Substitutions in a nanobody designed against the FAD assembly factor SdhE

The starting design was a 117-residue nanobody (VHH) modelled against SdhE from Amaricoccus, with all three CDR loops and part of its framework in the interface. Structures and binding changes alike came from a computational model that assessed predicted interfaces, and nothing was measured. Numbering is sequential along each chain, rather than by an antibody scheme.

Target sequence: MDDATRLKRLRIRAWRRGIRELDLLLGPYADAQVAVVPQTEVFERMLSENDTEVYDWFMERTSAPEEYLDLVFKIREFHGKQPIGFPQ

Starting nanobody sequence: QVQLQESGGGLVQAGGSLRLSCAASGSTSSVDMYGWYRQAPGKQRELVAVIMSFGTYYADSVKGRFTISRDNAKNTVYLQMDSLRPEDTAVYYCNALYGGSGRREYWGQGTQVTVSS

Predicted complex (target, then binder):
């Protein structure tokens, strides 16, 4: 499978989680960043994790596994994320 | 249990502006995401805008015209709607969500927005 086809499939997978809050967390990142960020393999593995567990990592209800910590930080940074509870 | 009450709807001419408010009460500290949805007659309810602790999201049809914001001290979410078009005519609903494990979703009763040409 060539890189362009793989990236297109990853973008589709990111948007079609079936859970709106996760679609909105992962989809925009995949559209904007997956092609230009060296974390494509890590992102692909994260898309295979349990969706509710992944969401709980981003909400800081549970700790993400070490392999995903940098990716979780990057996705939060993409959304302009400050620590949860930061006043807007 | 979260209760949501929308206000600020009304009749406005095309090109005009409105600001919708959604006052949240109850167990609001557990809410991860607030959103605005709309439903025009004969159509399915559609997402307009979302605000989460880590960012915002807008439907393509409203980008650049609508702004979602939150006042944490007042437990109130706003939708500033500028450059309104007749196609924006709908009932607008506020939504609150606790996501992930134990997912819960709460809806307001809606507020009518009518944009005349």
């Amino acid at each position: 499978m060539d890189d362009a086809t793989r990236l297109k499939r990853l973008r589709i997978r990111a948007w079609r989680r079936g859970i709106r809050e996760l679609d909105l967390l992962l989809g925009p990142y995949a559209d904007a960043q997956v092609a230009v960020v060296p974390q494509t393999e890590v992102f692909e593995r994260m898309l295979s994790e349990n969706d509710t567990e992944v969401y709980d990592w981003f909400m800081e209800r549970t700790s993400a596994p070490e392999e995903y910590l940098d990716l979780v930080f990057k996705i939060r940074e993409f959304h302009g994320k400050q620590p949860i509870g930061f006043p807007q | 249990q979260v209760q949501l009450q929308e206000s600020g709807g009304g009749l406005v001419q095309a090109g005009g502006s409105l600001r919708l408010s959604c006052a949240a009460s109850g167990s609001t500290s557990s809410v991860d995401m607030y959103g605005w949805y709309r439903q025009a007659p004969g159509k399915q309810r559609e997402l307009v805008a979302v605000i989460m602790s880590f960012g915002t999201y807008y439907a393509d049809s409203v980008k650049g015209r609508f702004t979602i914001s939150r006042d944490n001290a007042k437990n109130t979410v706003y939708l500033q709607m500028d450059s309104l078009r007749p196609e924006d005519t709908a009932v607008y609903y506020c939504n609150a969500l606790y996501g992930g494990s134990g997912r819960r979703e709460y809806w307001g009763q809606g507020t009518q927005v009518t944009v005349s040409s």

Nanobody CDR2 covered a largely nonpolar helical surface formed by target Leu24, Leu25, Pro28, Met59 and His79. CDR1 lay against target Tyr55, Met59, Arg61 and Glu21, while CDR3 reached Arg20, Glu21, Asp56 and Arg61. Each step made one substitution in the running best and was compared with it.

The first step, G99Y, replaced a CDR3 glycine whose backbone hydrogen-bonded to target Arg61. It was strongly disfavored by the calculation. No reliable pose emerged, suggesting that the loop needed glycine's small size or backbone freedom to approach Arg61.

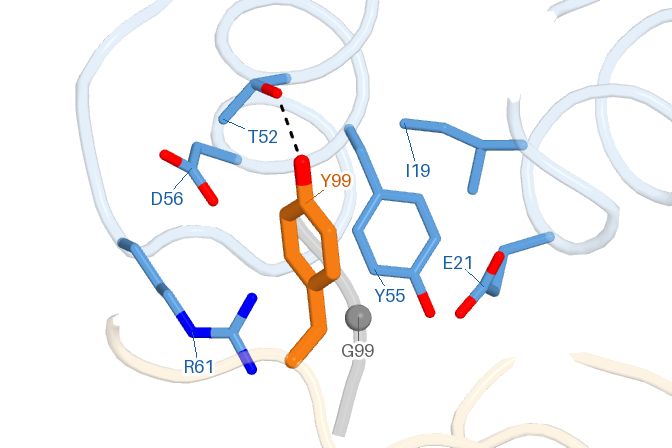
G99Y near target Tyr55, Asp56 and Arg61, with the old side chain in gray, the new one in orange and target residues in blue. Throughout, dashed lines are the polar contacts of just the one model drawn; the description keeps to bonds found in a majority of the models.

I51R altered a CDR2 residue that had no consistent contact with the target. The ranking was essentially unchanged, and the starting design remained the running best. The arginine only grazed target Phe86 and Gln88, and nanobody Met52 gained contact with target Leu24, apparently to little effect.

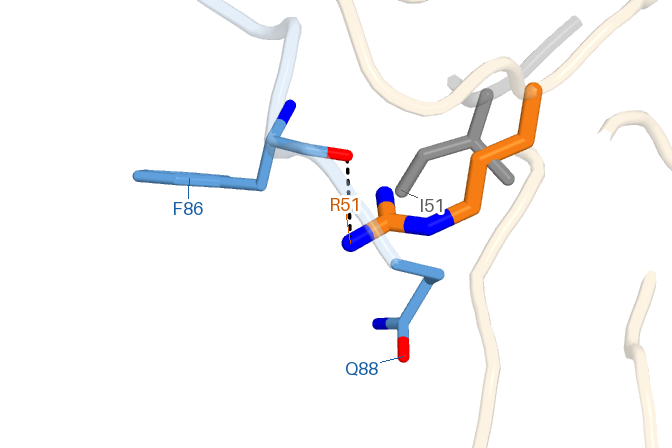
I51R beside target Phe86 and Gln88.

Nearby in CDR2, S53R replaced another residue without a steady partner. This substitution was predicted to be tolerated, with no clear gain, and was not kept. The pose shifted and the arginine rested against target Met59 and Phe86, so added contact alone did not improve the design.

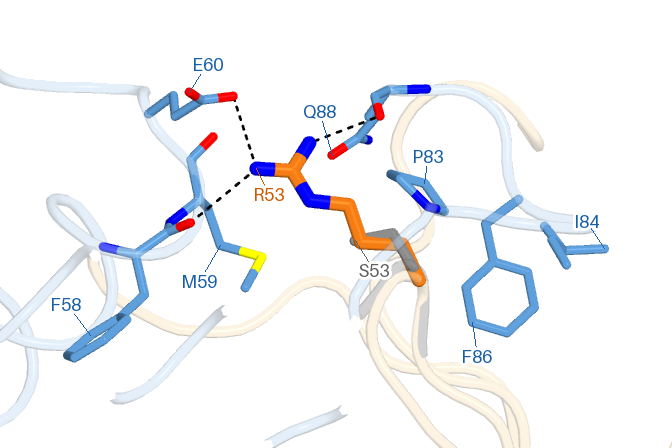
S53R with target Met59, Glu60 and Phe86.

D32W replaced a CDR1 aspartate that hydrogen-bonded to target Tyr55, lay against Tyr55 and Met59, and formed a salt bridge with Arg61. Predicted affinity decreased sharply, and the model could not place the variant with confidence. Tryptophan offers no negative charge to an arginine, so loss of the polar pairing was a likely cause, perhaps compounded by bulk.

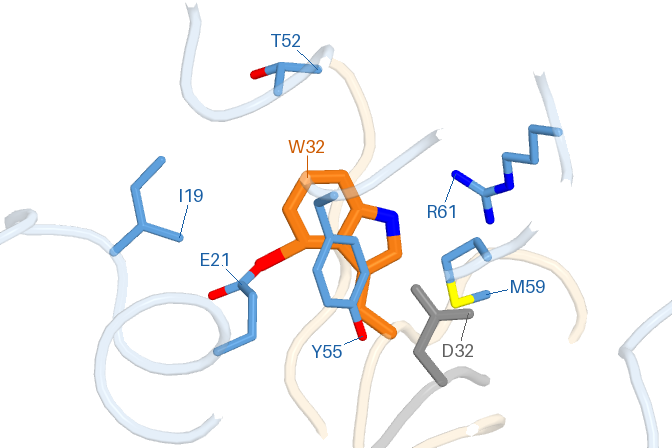
D32W with target Tyr55, Met59 and Arg61.

S101G removed a CDR3 hydroxyl from a residue that hydrogen-bonded to target Asp56. The variant ranked far worse and had no dependable pose. The lost bond may have mattered, or a third consecutive glycine may have left the loop too flexible.

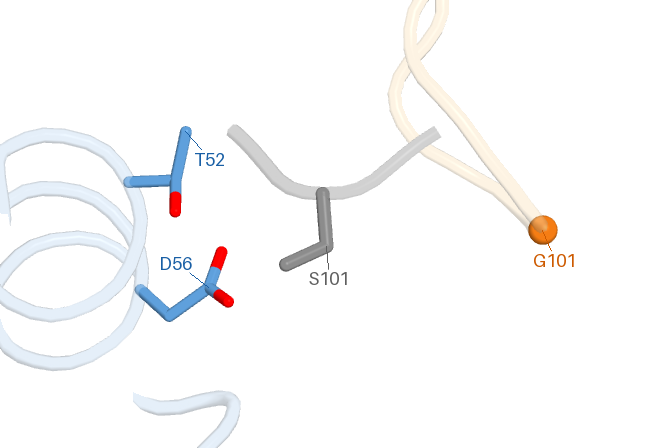
S101G near target Thr52 and Asp56, with the variant laid onto the earlier design's pose.

In CDR2, F54R exchanged a ring that nestled against target Leu25, Met59 and His79 for a charged chain. It was predicted to be severely damaging. The binding arrangement became uncertain, plausibly because this mostly nonpolar site suited an aromatic ring and offered little to compensate a buried charge.

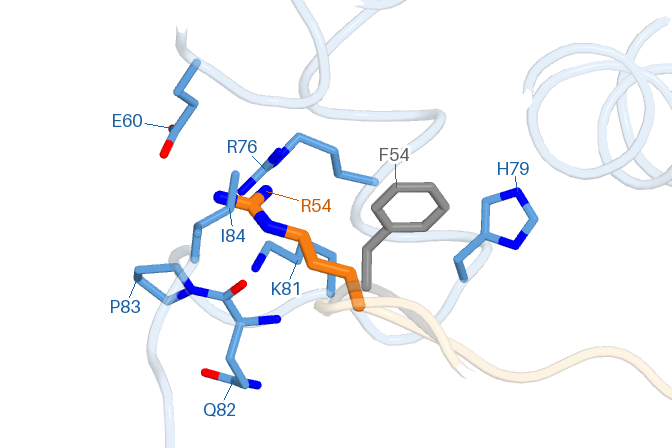
F54R near target Arg76 and His79, with the variant superimposed on the earlier design's pose.

F54G removed the same side chain from Leu25, Met59 and His79 altogether. This was computed to be highly unfavorable, again without a trustworthy pose. Since glycine introduced neither charge nor bulk, the two results together pointed to the phenylalanine's own packing as the important feature.

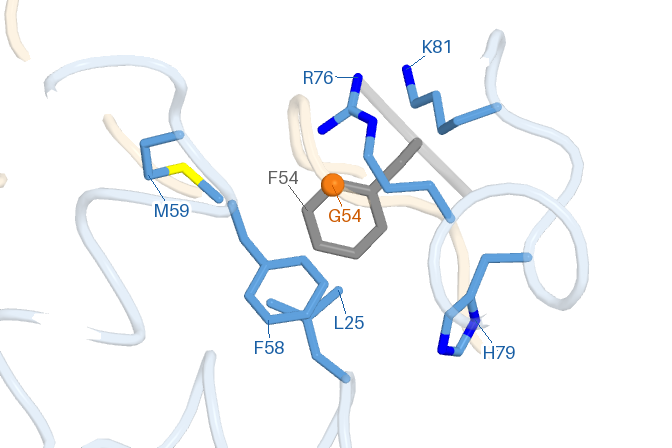
F54G with target Leu25, Met59 and His79.

Y57Q replaced a CDR2 tyrosine that lay on target Leu24 and Pro28. The calculation favored it, and it became the running best. In a shifted pose, the glutamine hydrogen-bonded to His79 and the Leu24 backbone, and touched Leu24 and Phe86. Nanobody Met33, Leu47 and Met52 also gained contacts with target Leu25, Phe86 and His79, respectively. The gain could have come from the hydrogen bonds or from a smaller side chain letting the surfaces settle together.

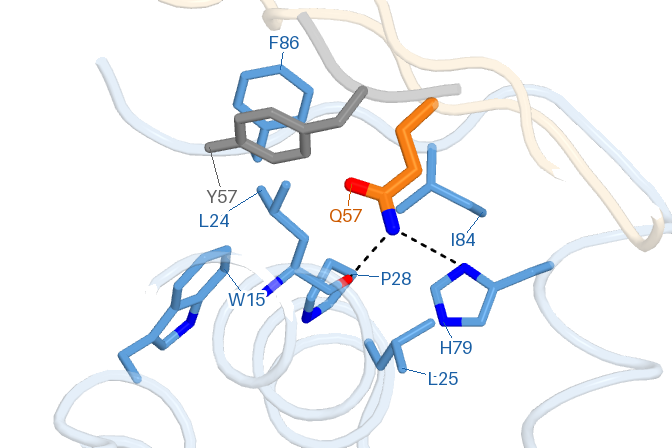
Y57Q with target Leu24, Pro28, His79 and Phe86.

D32L returned to the CDR1 aspartate that engaged target Tyr55, Met59 and Arg61, this time with a nonpolar residue of similar size. It ranked much worse than the running best, and no convincing complex was obtained. Bulk was therefore unlikely to be the whole explanation for the tryptophan result, as both variants lacked the carboxylate that paired with Arg61 and Tyr55.

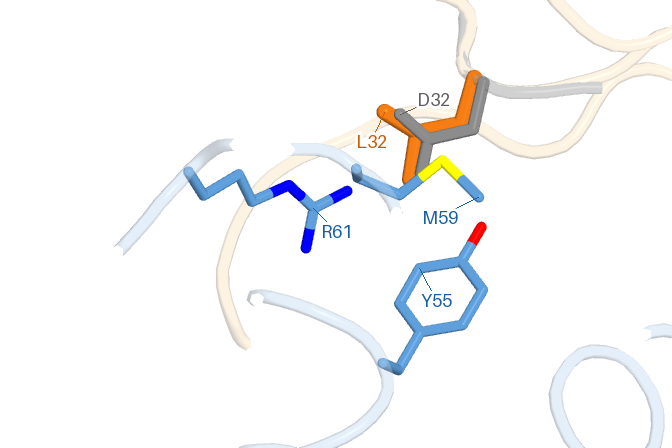
D32L near target Tyr55, Met59 and Arg61, with the variant laid onto the earlier design's pose.

Q57I replaced the new glutamine, with its hydrogen bonds to target His79 and Leu24 and its contact with Phe86. Predicted affinity increased, and isoleucine was carried forward. It fitted against Leu24 and His79, although nanobody Leu47 lost contact with target Leu24 and Phe86, and nanobody Tyr58 with target Pro83. The glutamine's hydrogen bonds were thus dispensable. Both replacements were smaller than tyrosine and reached His79, suggesting that fit mattered most, with a nonpolar side chain the better match for Leu24.

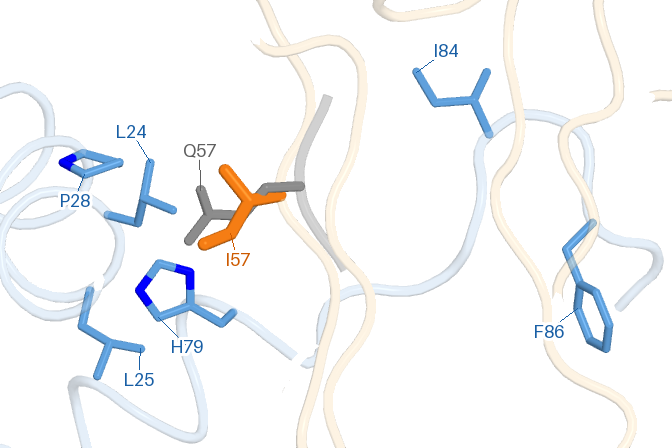
Q57I with target Leu24, His79 and Phe86.

In CDR1, M33F replaced a methionine that now touched target Glu21, Leu25 and Tyr55. The substitution was disfavored by the calculation. Phenylalanine kept those partners and added Met59, so the contacts did not explain the decline, though a rigid ring may have fitted less easily than a flexible chain.

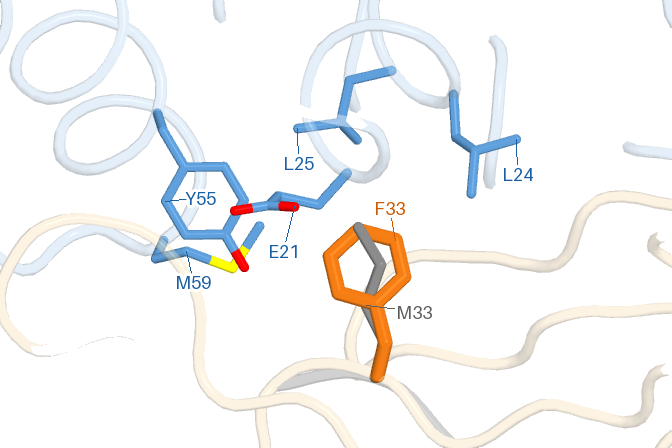
M33F with target Glu21, Leu25, Tyr55 and Met59.

G100H added a side chain in CDR3 where the glycine backbone hydrogen-bonded to target Glu21. Predicted affinity decreased steeply. The histidine hydrogen-bonded to target Asp56 and touched Arg61, but nanobody Tyr98 and Gly99 both lost their hold on Arg61. The side chain seemed to have rearranged the loop at the expense of more useful contacts.

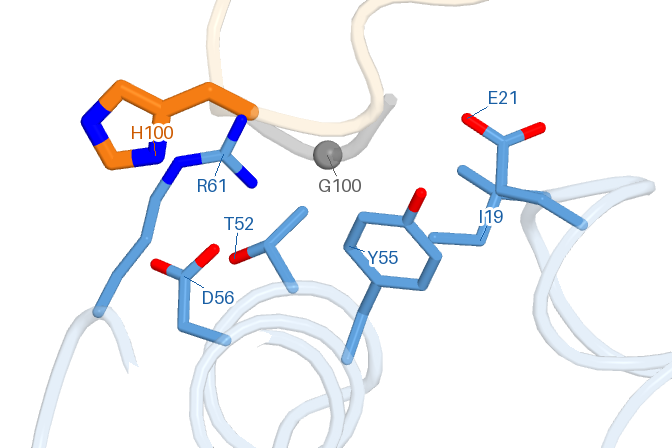
G100H with target Glu21, Asp56 and Arg61.

T56V replaced the hydroxyl of a CDR2 threonine with a methyl group, at a residue whose backbone hydrogen-bonded to that of target His79. The calculation was indifferent, and the running best was unchanged. Valine preserved the backbone bond and touched target Gln82 and Ile84, implying that the hydroxyl contributed little.

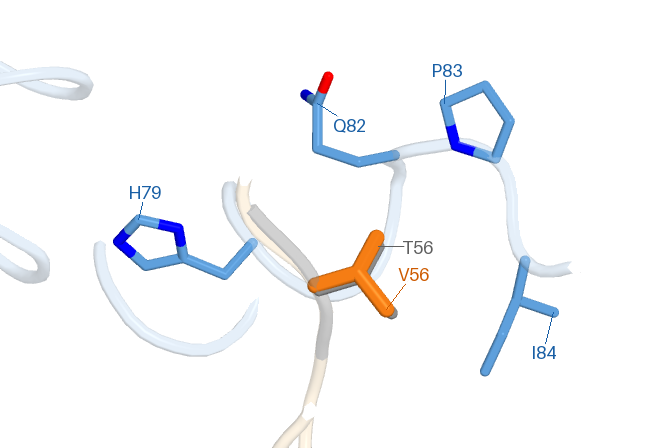
T56V with target His79, Gln82 and Ile84.

G100R placed a long, positive side chain at the CDR3 glycine bonded to target Glu21. It was predicted to be very damaging. The arginine formed a salt bridge with target Asp56, and nanobody Arg103 no longer sat near the like charge of target Arg20, both normally helpful changes. As with histidine, however, Tyr98 and Gly99 released target Arg61, which made disruption of the loop the likely shared cause.

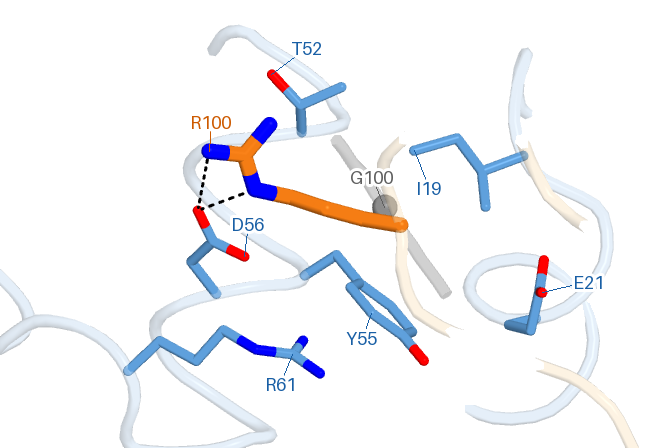
G100R with target Glu21, Asp56 and Arg61.

G55Y introduced a ring at a CDR2 glycine that only brushed target His79 and Gly80. The variant ranked far below the running best and could not be positioned reliably. Despite its slight contact, the glycine may have allowed a tight turn or a close approach that tyrosine prevented.

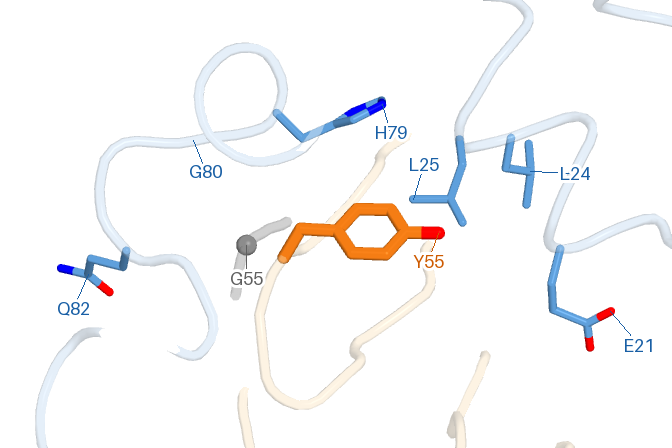
G55Y near target Leu24, His79 and Gly80.

T56A shortened the CDR2 threonine that was linked through its backbone to target His79. This was predicted to be advantageous, and the variant became the running best. Alanine retained the bond and touched target Ile84. Nanobody Tyr58 regained contact with target Pro83 and hydrogen-bonded to its backbone, while framework Arg19 reached target Gln88. Because the threonine-sized valine had made no difference, removing the branched side chain probably helped by letting the target's C-terminal tail lie closer.

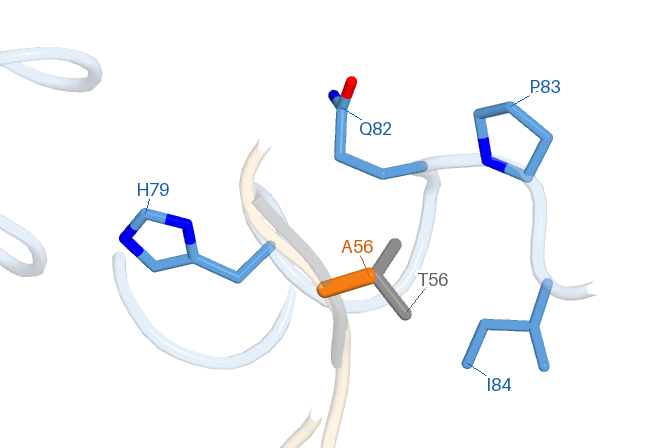
T56A with target His79, Pro83 and Ile84.

G99E put an acidic side chain on the CDR3 glycine whose backbone bonded to target Arg61. It was computed to be unfavorable. The glutamate lay against target Tyr55 rather than pairing with Arg61. Nanobody Tyr98 lost Arg61, Gly100 lost its bond to target Glu21, and Ile51 lost target Ile84, while nanobody Glu105 came near the like charge of Glu21. Together with the tyrosine result, this suggested that a side chain here disturbed the loop's fit.

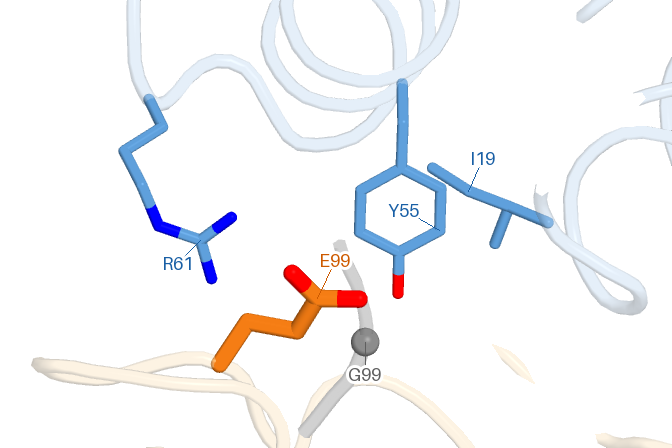
G99E near target Ile19, Tyr55 and Arg61, with the old binder laid onto the new pose.

The best design overall carried T56A and Y57I, the latter reached by way of glutamine. It ranked far better than the starting design, and its interface was predicted with confidence.

Final nanobody sequence: QVQLQESGGGLVQAGGSLRLSCAASGSTSSVDMYGWYRQAPGKQRELVAVIMSFGAIYADSVKGRFTISRDNAKNTVYLQMDSLRPEDTAVYYCNALYGGSGRREYWGQGTQVTVSS

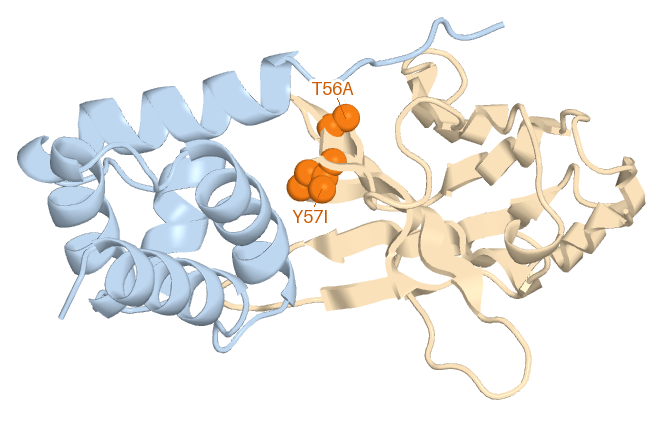
The whole final complex, with the target in pale blue, the nanobody in pale orange and side chains that differ from the start as orange spheres.

Taken together, the predictions favored nonpolar packing on the target's helical surface around Leu24, Leu25, Met59 and His79. In the nanobody, this meant phenylalanine at position 54, a medium-sized nonpolar residue such as isoleucine at 57, and methionine rather than phenylalanine at 33. Glycine at 55 and alanine at 56 suited the close approach of CDR2 to the backbone of target His79 and Gly80. The target's tail, from Gln82 to Gln88, lay along CDR2 and the framework, including nanobody residues 67 to 69, Asp71 and Tyr78, although these framework positions were never varied.

At the polar part of the site, the predictions favored an acidic residue at nanobody position 32 to meet target Arg61 and Tyr55, and glycines at 99 and 100, whose backbones bonded to target Arg61 and Glu21. Serine was preferred to glycine at 101, although its bond to target Asp56 was not among the final contacts. Salt bridges from nanobody Arg103 to target Glu21 and from Glu105 to target Arg20 persisted but were not tested. The changes to avoid were removing the carboxylate at 32 or the ring at 54, and placing large side chains on the glycines at 55, 99 and 100, even where they offered a new hydrogen bond or salt bridge.